Side-chain replacements in a minibinder for a CoA-binding domain-containing protein

The binder covers a surface of loops and helices on its target, a CoA-binding domain-containing protein, where nonpolar side chains lie among arginines and glutamates. The 67-residue starting design meets this surface with two strands and two helices.

Target sequence: MSKKTLVIGATENTARYANRATRSLLQHGHDVEQIGLKAGTVQGVPIQTGLPDLTDIDTVTMYVGARNQAGYVDYLKKLKPRRVIFNPGAENHDLARQLQQEGIEPIEACTLVMLSIGNY

Starting binder sequence: GEPRYPIEYRTDAGIRRLWYTAREAERAFALLLREYGRPMTLRDYADFLEGIAQEMDADARALDRNR

Backbone model:
Amino acid sequence: MSKKTLVIGATENTARYANRATRSLLQHGHDVEQIGLKAGTVQGVPIQTGLPDLTDIDTVTMYVGARNQAGYVDYLKKLKPRRVIFNPGAENHDLARQLQQEGIEPIEACTLVMLSIGNY
Amino acid sequence: GEPRYPIEYRTDAGIRRLWYTAREAERAFALLLREYGRPMTLRDYADFLEGIAQEMDADARALDRNR
Repeated sequence: MSKKTLVIGATENTARYANRATRSLLQHGHDVEQIGLKAGTVQGVPIQTGLPDLTDIDTVTMYVGARNQAGYVDYLKKLKPRRVIFNPGAENHDLARQLQQEGIEPIEACTLVMLSIGNY
Repeated sequence: GEPRYPIEYRTDAGIRRLWYTAREAERAFALLLREYGRPMTLRDYADFLEGIAQEMDADARALDRNR
């Protein structure tokens, strides 16, 4: 079953973990949207800049460190995903608390591992 | 439930932990083995998680230098 996923911190650089995450999400049958600092494309999925008006996002996976997450706080609350995954290095306890208050589940986990072990 | 094991990794914000069952770790090792072509240790798994954190920390430090 597809869990439409927004990758924040996306990049065309195939050596980067966010790029691997998009490829793995697609391989596991999930629809993917991507936001990053530079426009681009990964396996046919465009990387958008800024804060595009997206709909029906089930999961957001954060590939941006906490110090660079401030601009996404209101966006995530508006987007209202079911959950937000904070990958290693992206942990942000203040944002996680705010998301929990909005009924959005914060998860500290590695998206690549979740996909691999089947608990995504 | 099943016993869980901590995997620790370093970030600029301190030591972080993710907790896995033996079954979860074994399945994650299958992913990492495919990428590395050799049997993985718990250290290798911790290094994998740490590598993800270090990549994001390096990006943040680079942005700070450009201010």

All structures here are computed, and each replacement's effect is inferred from them rather than measured. Every variant changes one binder residue in the parent, meaning the best design so far.

1. Does the Ile52 to Gln variant send binding up or down, or leave it flat? Prediction: Flat. In helix 2, either side chain rests against target Tyr17 and Pro88, although neighbouring binder Ala53 loses its packing against Pro88. Glutamine seems able to cover much the same surface despite its polar tip. The parent stays.

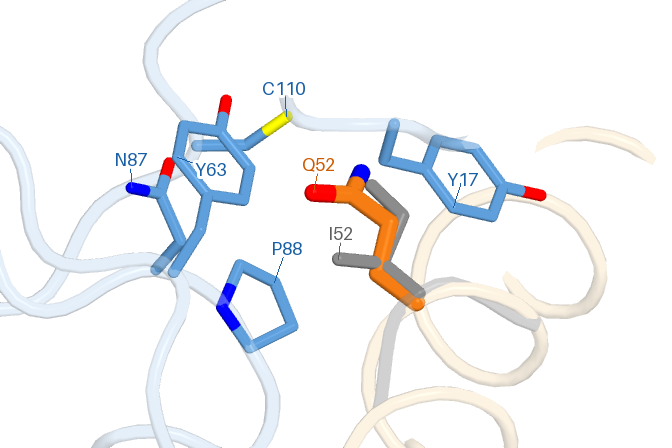
Ile52 to Gln, with the old side chain gray, the new one orange, and target residues, including Tyr17 and Pro88, blue. These views use one predicted model apiece and draw its polar contacts as dashes; only those that persist from model to model count as bonds in the text.

2. Should I expect Met56 to Ile to boost binding? Prediction: Yes, a boost is likely. This helix 2 position keeps its contacts with target Tyr63, Val64, Gly89 and Ala90 and gives up Asn87. No contact is added, so perhaps the stiffer, branched isoleucine loses less freedom on settling against these loops. The variant becomes the parent.

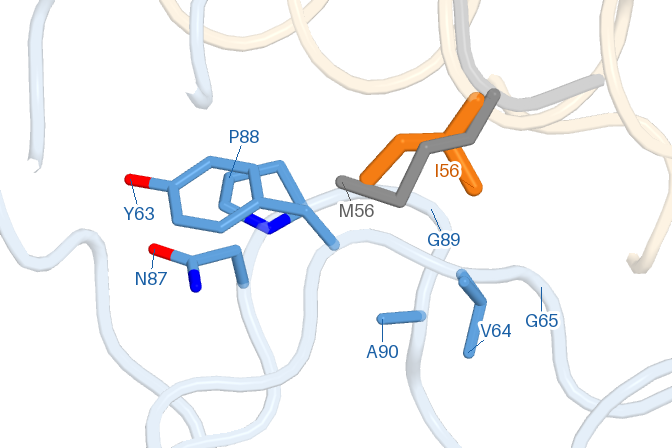
Met56 to Ile among target Tyr63, Val64, Gly89 and Ala90.

3. Which binds the target more tightly, the Leu31 to Trp variant or the parent? Prediction: The variant. The parent's leucine, in helix 1, lies against target Ser116. Tryptophan keeps that contact, hydrogen bonds to the serine and reaches target Leu112, while binder Glu24 gains a hydrogen bond to target Asn119. A broad aromatic ring may cover this target helix better. Trp31 is carried forward.

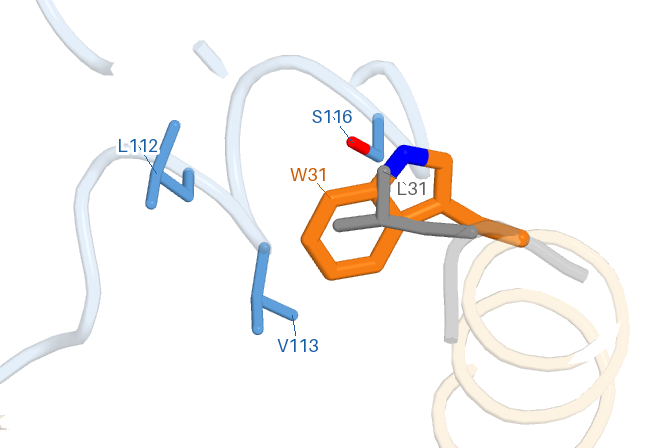
Leu31 to Trp beside target Leu112, Val113 and Ser116.

4. Will Leu18 to Phe let the binder engage the target more strongly? Prediction: No, far less strongly. Leucine in strand 2 touches target Glu108 and Ala109, whereas phenylalanine retains only Ala109. The rigid ring probably fits poorly here, and a new hydrogen bond from binder Arg67 to target Asn68 does not compensate. Leu18 stays.

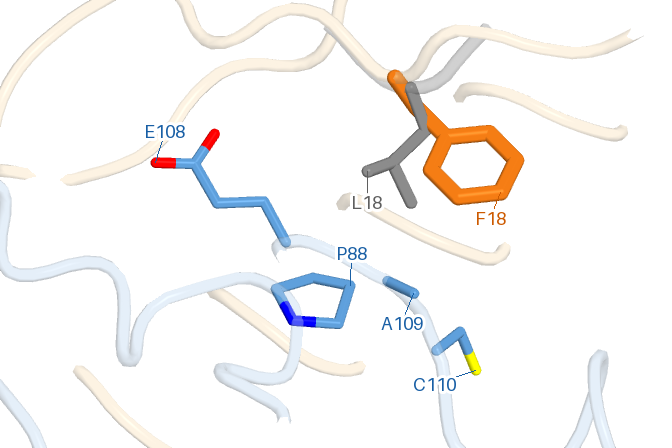
Leu18 to Phe near target Glu108 and Ala109.

5. In what direction, if any, would Leu63 to Lys move binding? Prediction: No direction; it stays about level. Leucine, late in helix 2, meets target Leu37 and Asn68, and lysine meets only Asn68. The nonpolar contact with Leu37 therefore seems to count for little. The parent is kept.

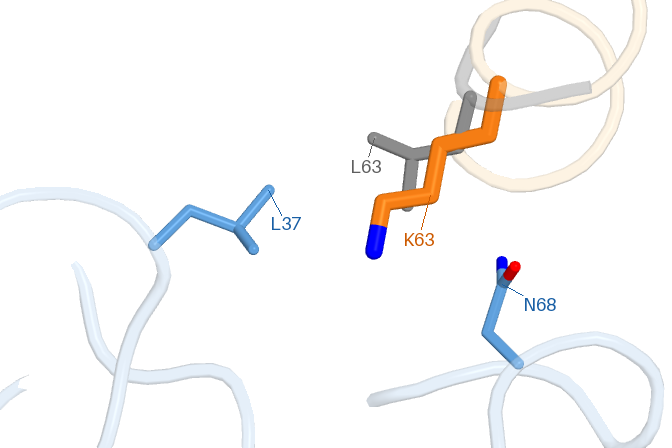
Leu63 to Lys with target Leu37 and Asn68.

6. Up, down or flat: how does Leu33 to Ala affect binding? Prediction: Up. Neither residue at this helix 1 position makes lasting contact with the target, so the contacts do not explain the gain. An effect on the binder's own packing is one possibility. Ala33 joins the parent.

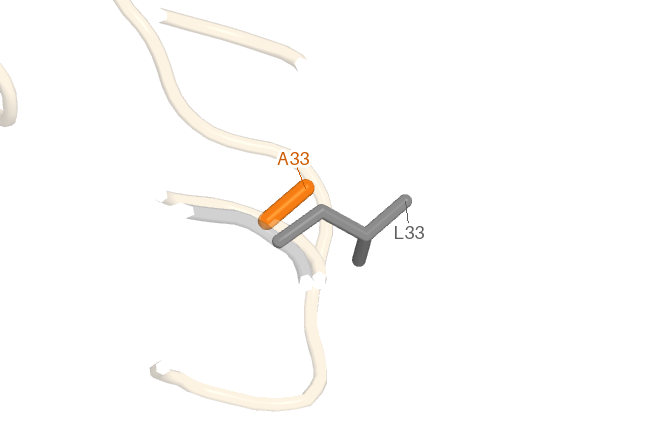
Leu33 to Ala, with no target residue near enough to be drawn.

7. Should I expect Tyr45 to Phe to strengthen binding? Prediction: Yes, a gain is likely. Both rings reach from helix 2 to target Val113. Elsewhere, binder Tyr20 now touches Val113 and binder Phe48 touches target Leu112, while binder Tyr9 stops packing against target Glu91. Removing the hydroxyl may let the aromatic side chains settle better on this nonpolar patch. Phe45 is carried forward.

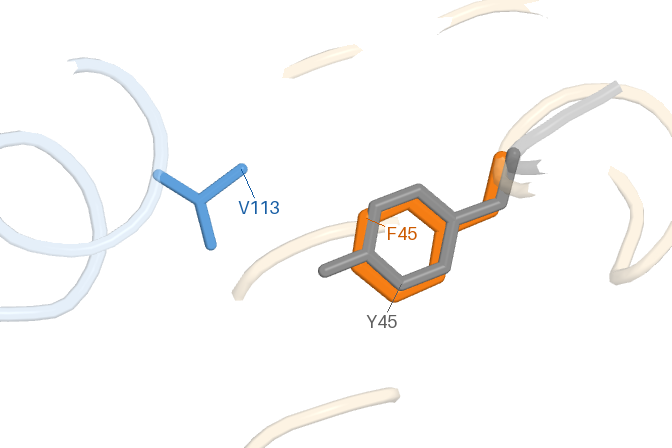
Tyr45 to Phe next to target Val113.

8. Between the Gly51 to Ser variant and the parent, which binds more tightly? Prediction: Neither; they look equivalent. Glycine in helix 2 only grazes target Tyr17, while serine leans on it and forms a hydrogen bond. That bond may merely replace one with water, for little net benefit. Gly51 remains.

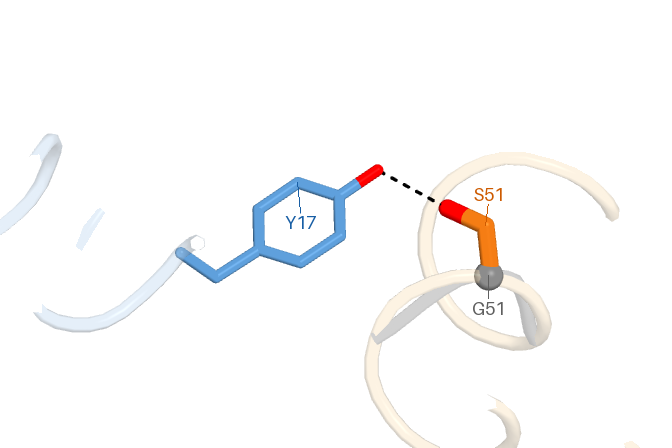
Gly51 to Ser beside target Tyr17.

9. Will Ala28 to Ile make the binder hold the target more strongly? Prediction: No, about as strongly. Alanine in helix 1 scarcely reaches target Val113 and Ile117. Isoleucine sits against both, and binder Trp31 also picks up Val113. The extra nonpolar contact brings no evident advantage, so the parent stands.

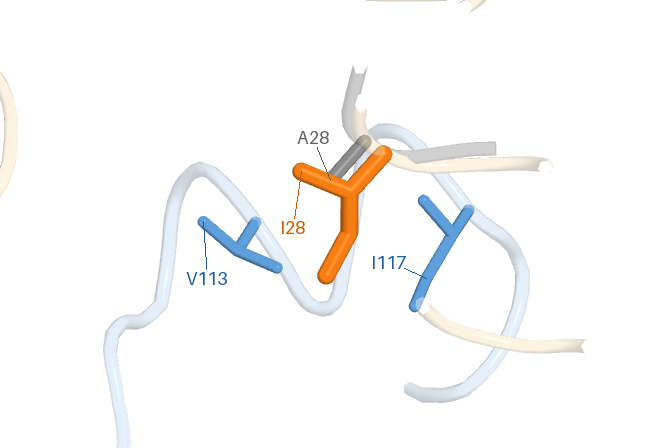
Ala28 to Ile with target Val113 and Ile117.

10. Which way, if at all, would Trp31 to Tyr shift binding? Prediction: Neither way; it holds roughly steady. Tyrosine still lies against target Ser116 but loses the hydrogen bond to it and the contact with target Leu112. This suggests that tryptophan's edge over leucine owes more to its aromatic ring than to those particular interactions. Trp31 is retained.

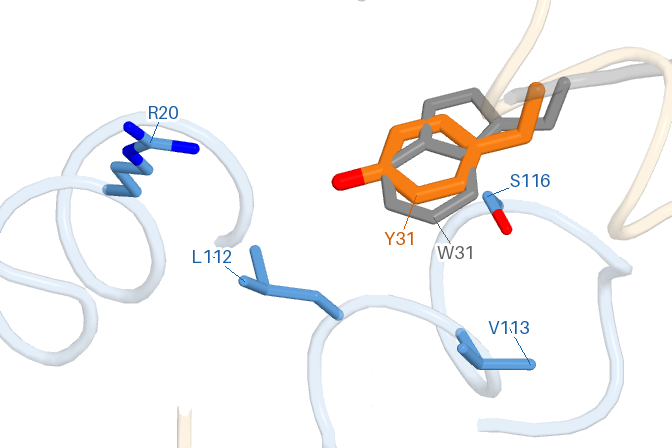
Trp31 to Tyr near target Leu112 and Ser116.

11. Is binding up, down or flat with Ala28 to Trp? Prediction: Down. Where alanine just brushes target Val113 and Ile117, tryptophan presses on target Val113 and Ser116, and binder Trp31 loses touch with target Leu112. Since isoleucine is tolerated here and the Tyr31 variant manages without that Leu112 contact, crowding is a likelier cause than the lost contact alone. Ala28 stays.

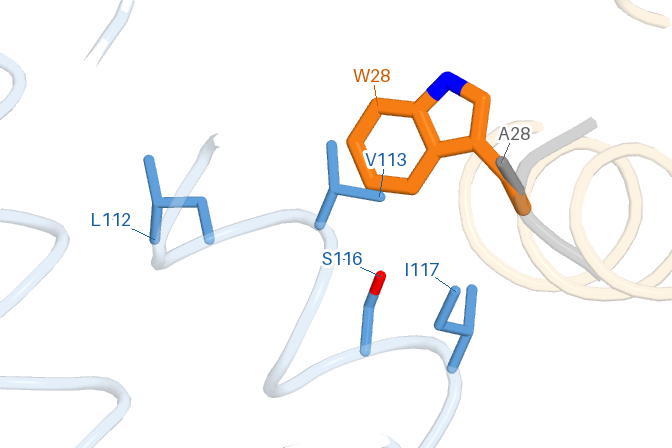
Ala28 to Trp among target Leu112, Val113, Ser116 and Ile117.

12. Is Tyr36 to Arg likely to boost binding? Prediction: No, expect little change. Tyrosine in helix 1 has only a glancing contact with target Arg20, and arginine finds no consistent partner, though binder Trp31 gains contact with target Val113. The position appears peripheral, and the parent is unchanged.

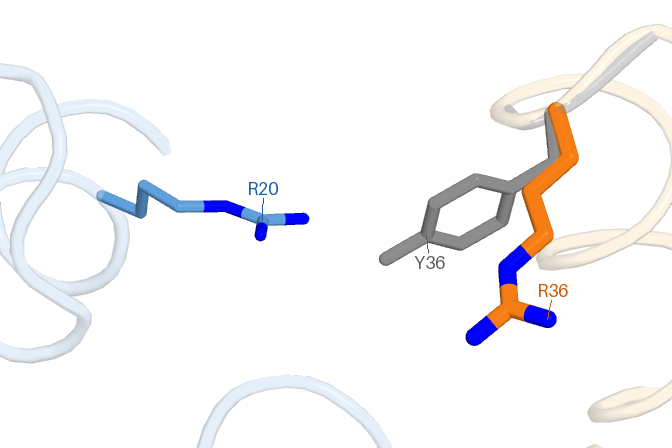
Tyr36 to Arg near target Arg20.

13. Does the Thr11 to Asn variant or the parent bind more tightly? Prediction: Neither; they look alike. Threonine, in a binder loop, skims target Gly89 and Glu91. Asparagine hydrogen bonds to Glu91, and binder Tyr9 regains its packing there. The cost of drawing water away from a charged group may cancel the benefit. Thr11 is kept.

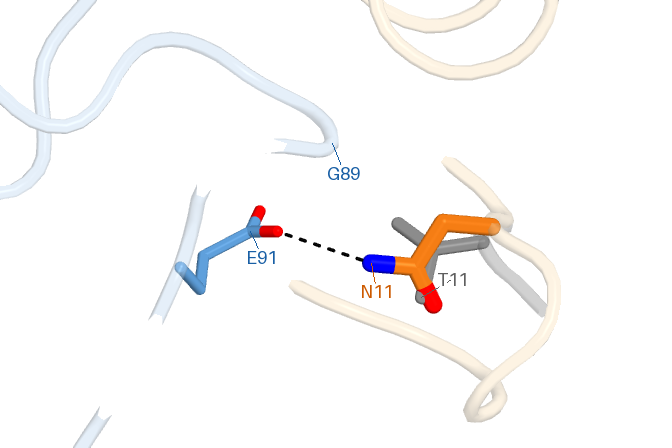
Thr11 to Asn with target Gly89 and Glu91.

14. Will Leu18 to Tyr let the binder grip the target more strongly? Prediction: No, less strongly. Tyrosine keeps target Ala109 but trades Glu108 for Cys110, while binder Trp31 adds target Val113. Both aromatic replacements at this strand position lose Glu108, which suggests that leucine's smaller, branched shape suits the site better. The parent keeps Leu18.

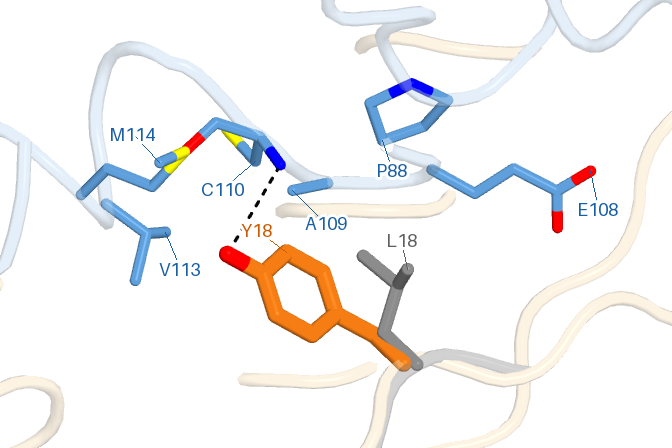
Leu18 to Tyr beside target Glu108, Ala109 and Cys110.

15. In what direction, if any, would Arg27 to Leu take binding? Prediction: None; it stays about where it is. Both residues reach from helix 1 to target Ile117. Arginine's hydrocarbon stem probably does the same job as leucine, with the charge adding little. Arg27 remains.

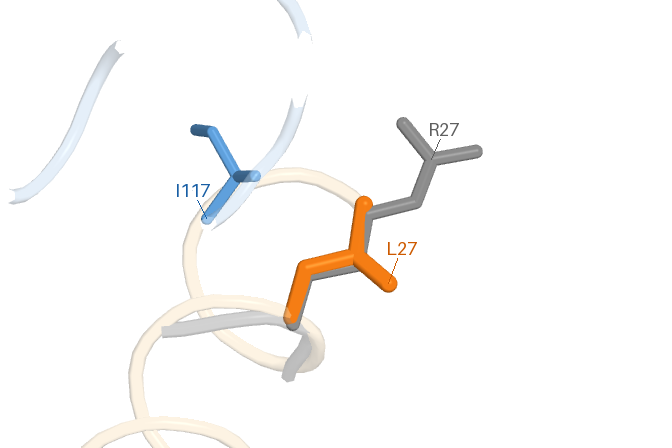
Arg27 to Leu next to target Ile117.

16. Up, down or flat: what does Asp59 to Glu do to binding? Prediction: Flat. Either acid in helix 2 forms a salt bridge with target Arg16, whose flexible side chain can presumably accommodate the extra length. The parent keeps Asp59.

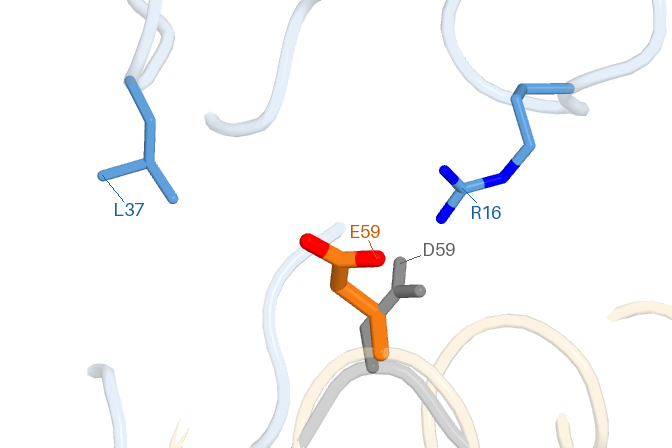
Asp59 to Glu with target Arg16 and Leu37.

The best design overall combines Leu31 to Trp, Leu33 to Ala, Tyr45 to Phe and Met56 to Ile. It is predicted to bind far better than the starting design, and its interface is modelled with confidence.

Final binder sequence: GEPRYPIEYRTDAGIRRLWYTAREAERAFAWLAREYGRPMTLRDFADFLEGIAQEIDADARALDRNR

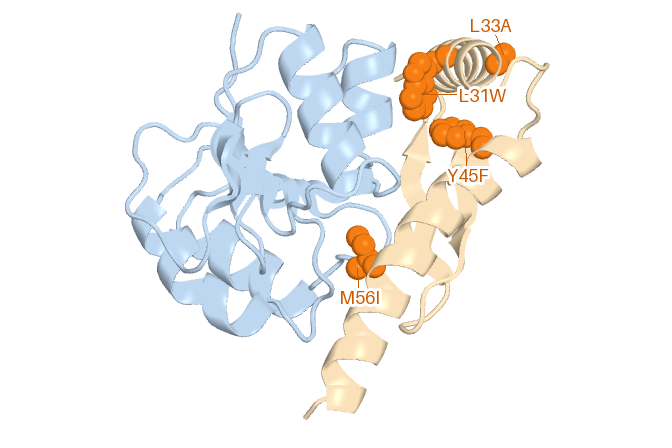
The final complex, with the target pale blue, the binder pale orange and the side chains that differ from the start as orange spheres.

What does this target want from a binder? The predictions favor nonpolar side chains of well-matched shape. On binder helix 2, that means isoleucine at 56 against target Tyr63, Val64 and Gly89, and phenylalanine rather than tyrosine at 45 against target Val113. Between them, binder Phe48, Leu49 and Ile52 cover target Tyr17 and Pro88, with glutamine also tolerated at 52. Elsewhere on the binder, the predictions favor tryptophan or tyrosine at 31 over target Ser116, leucine at 18 beside target Glu108 and Ala109, and alanine at 33, away from the interface.

Binder Glu35, Glu55, Asp59 and Asp64 pair with target arginines, though no variant tests removing their charge. Added hydrogen bonds from binder positions 11 and 51 bring no predicted gain. The replacements to avoid, as modelled, put large rings where room seems limited: tryptophan at binder position 28, and tyrosine or especially phenylalanine at 18.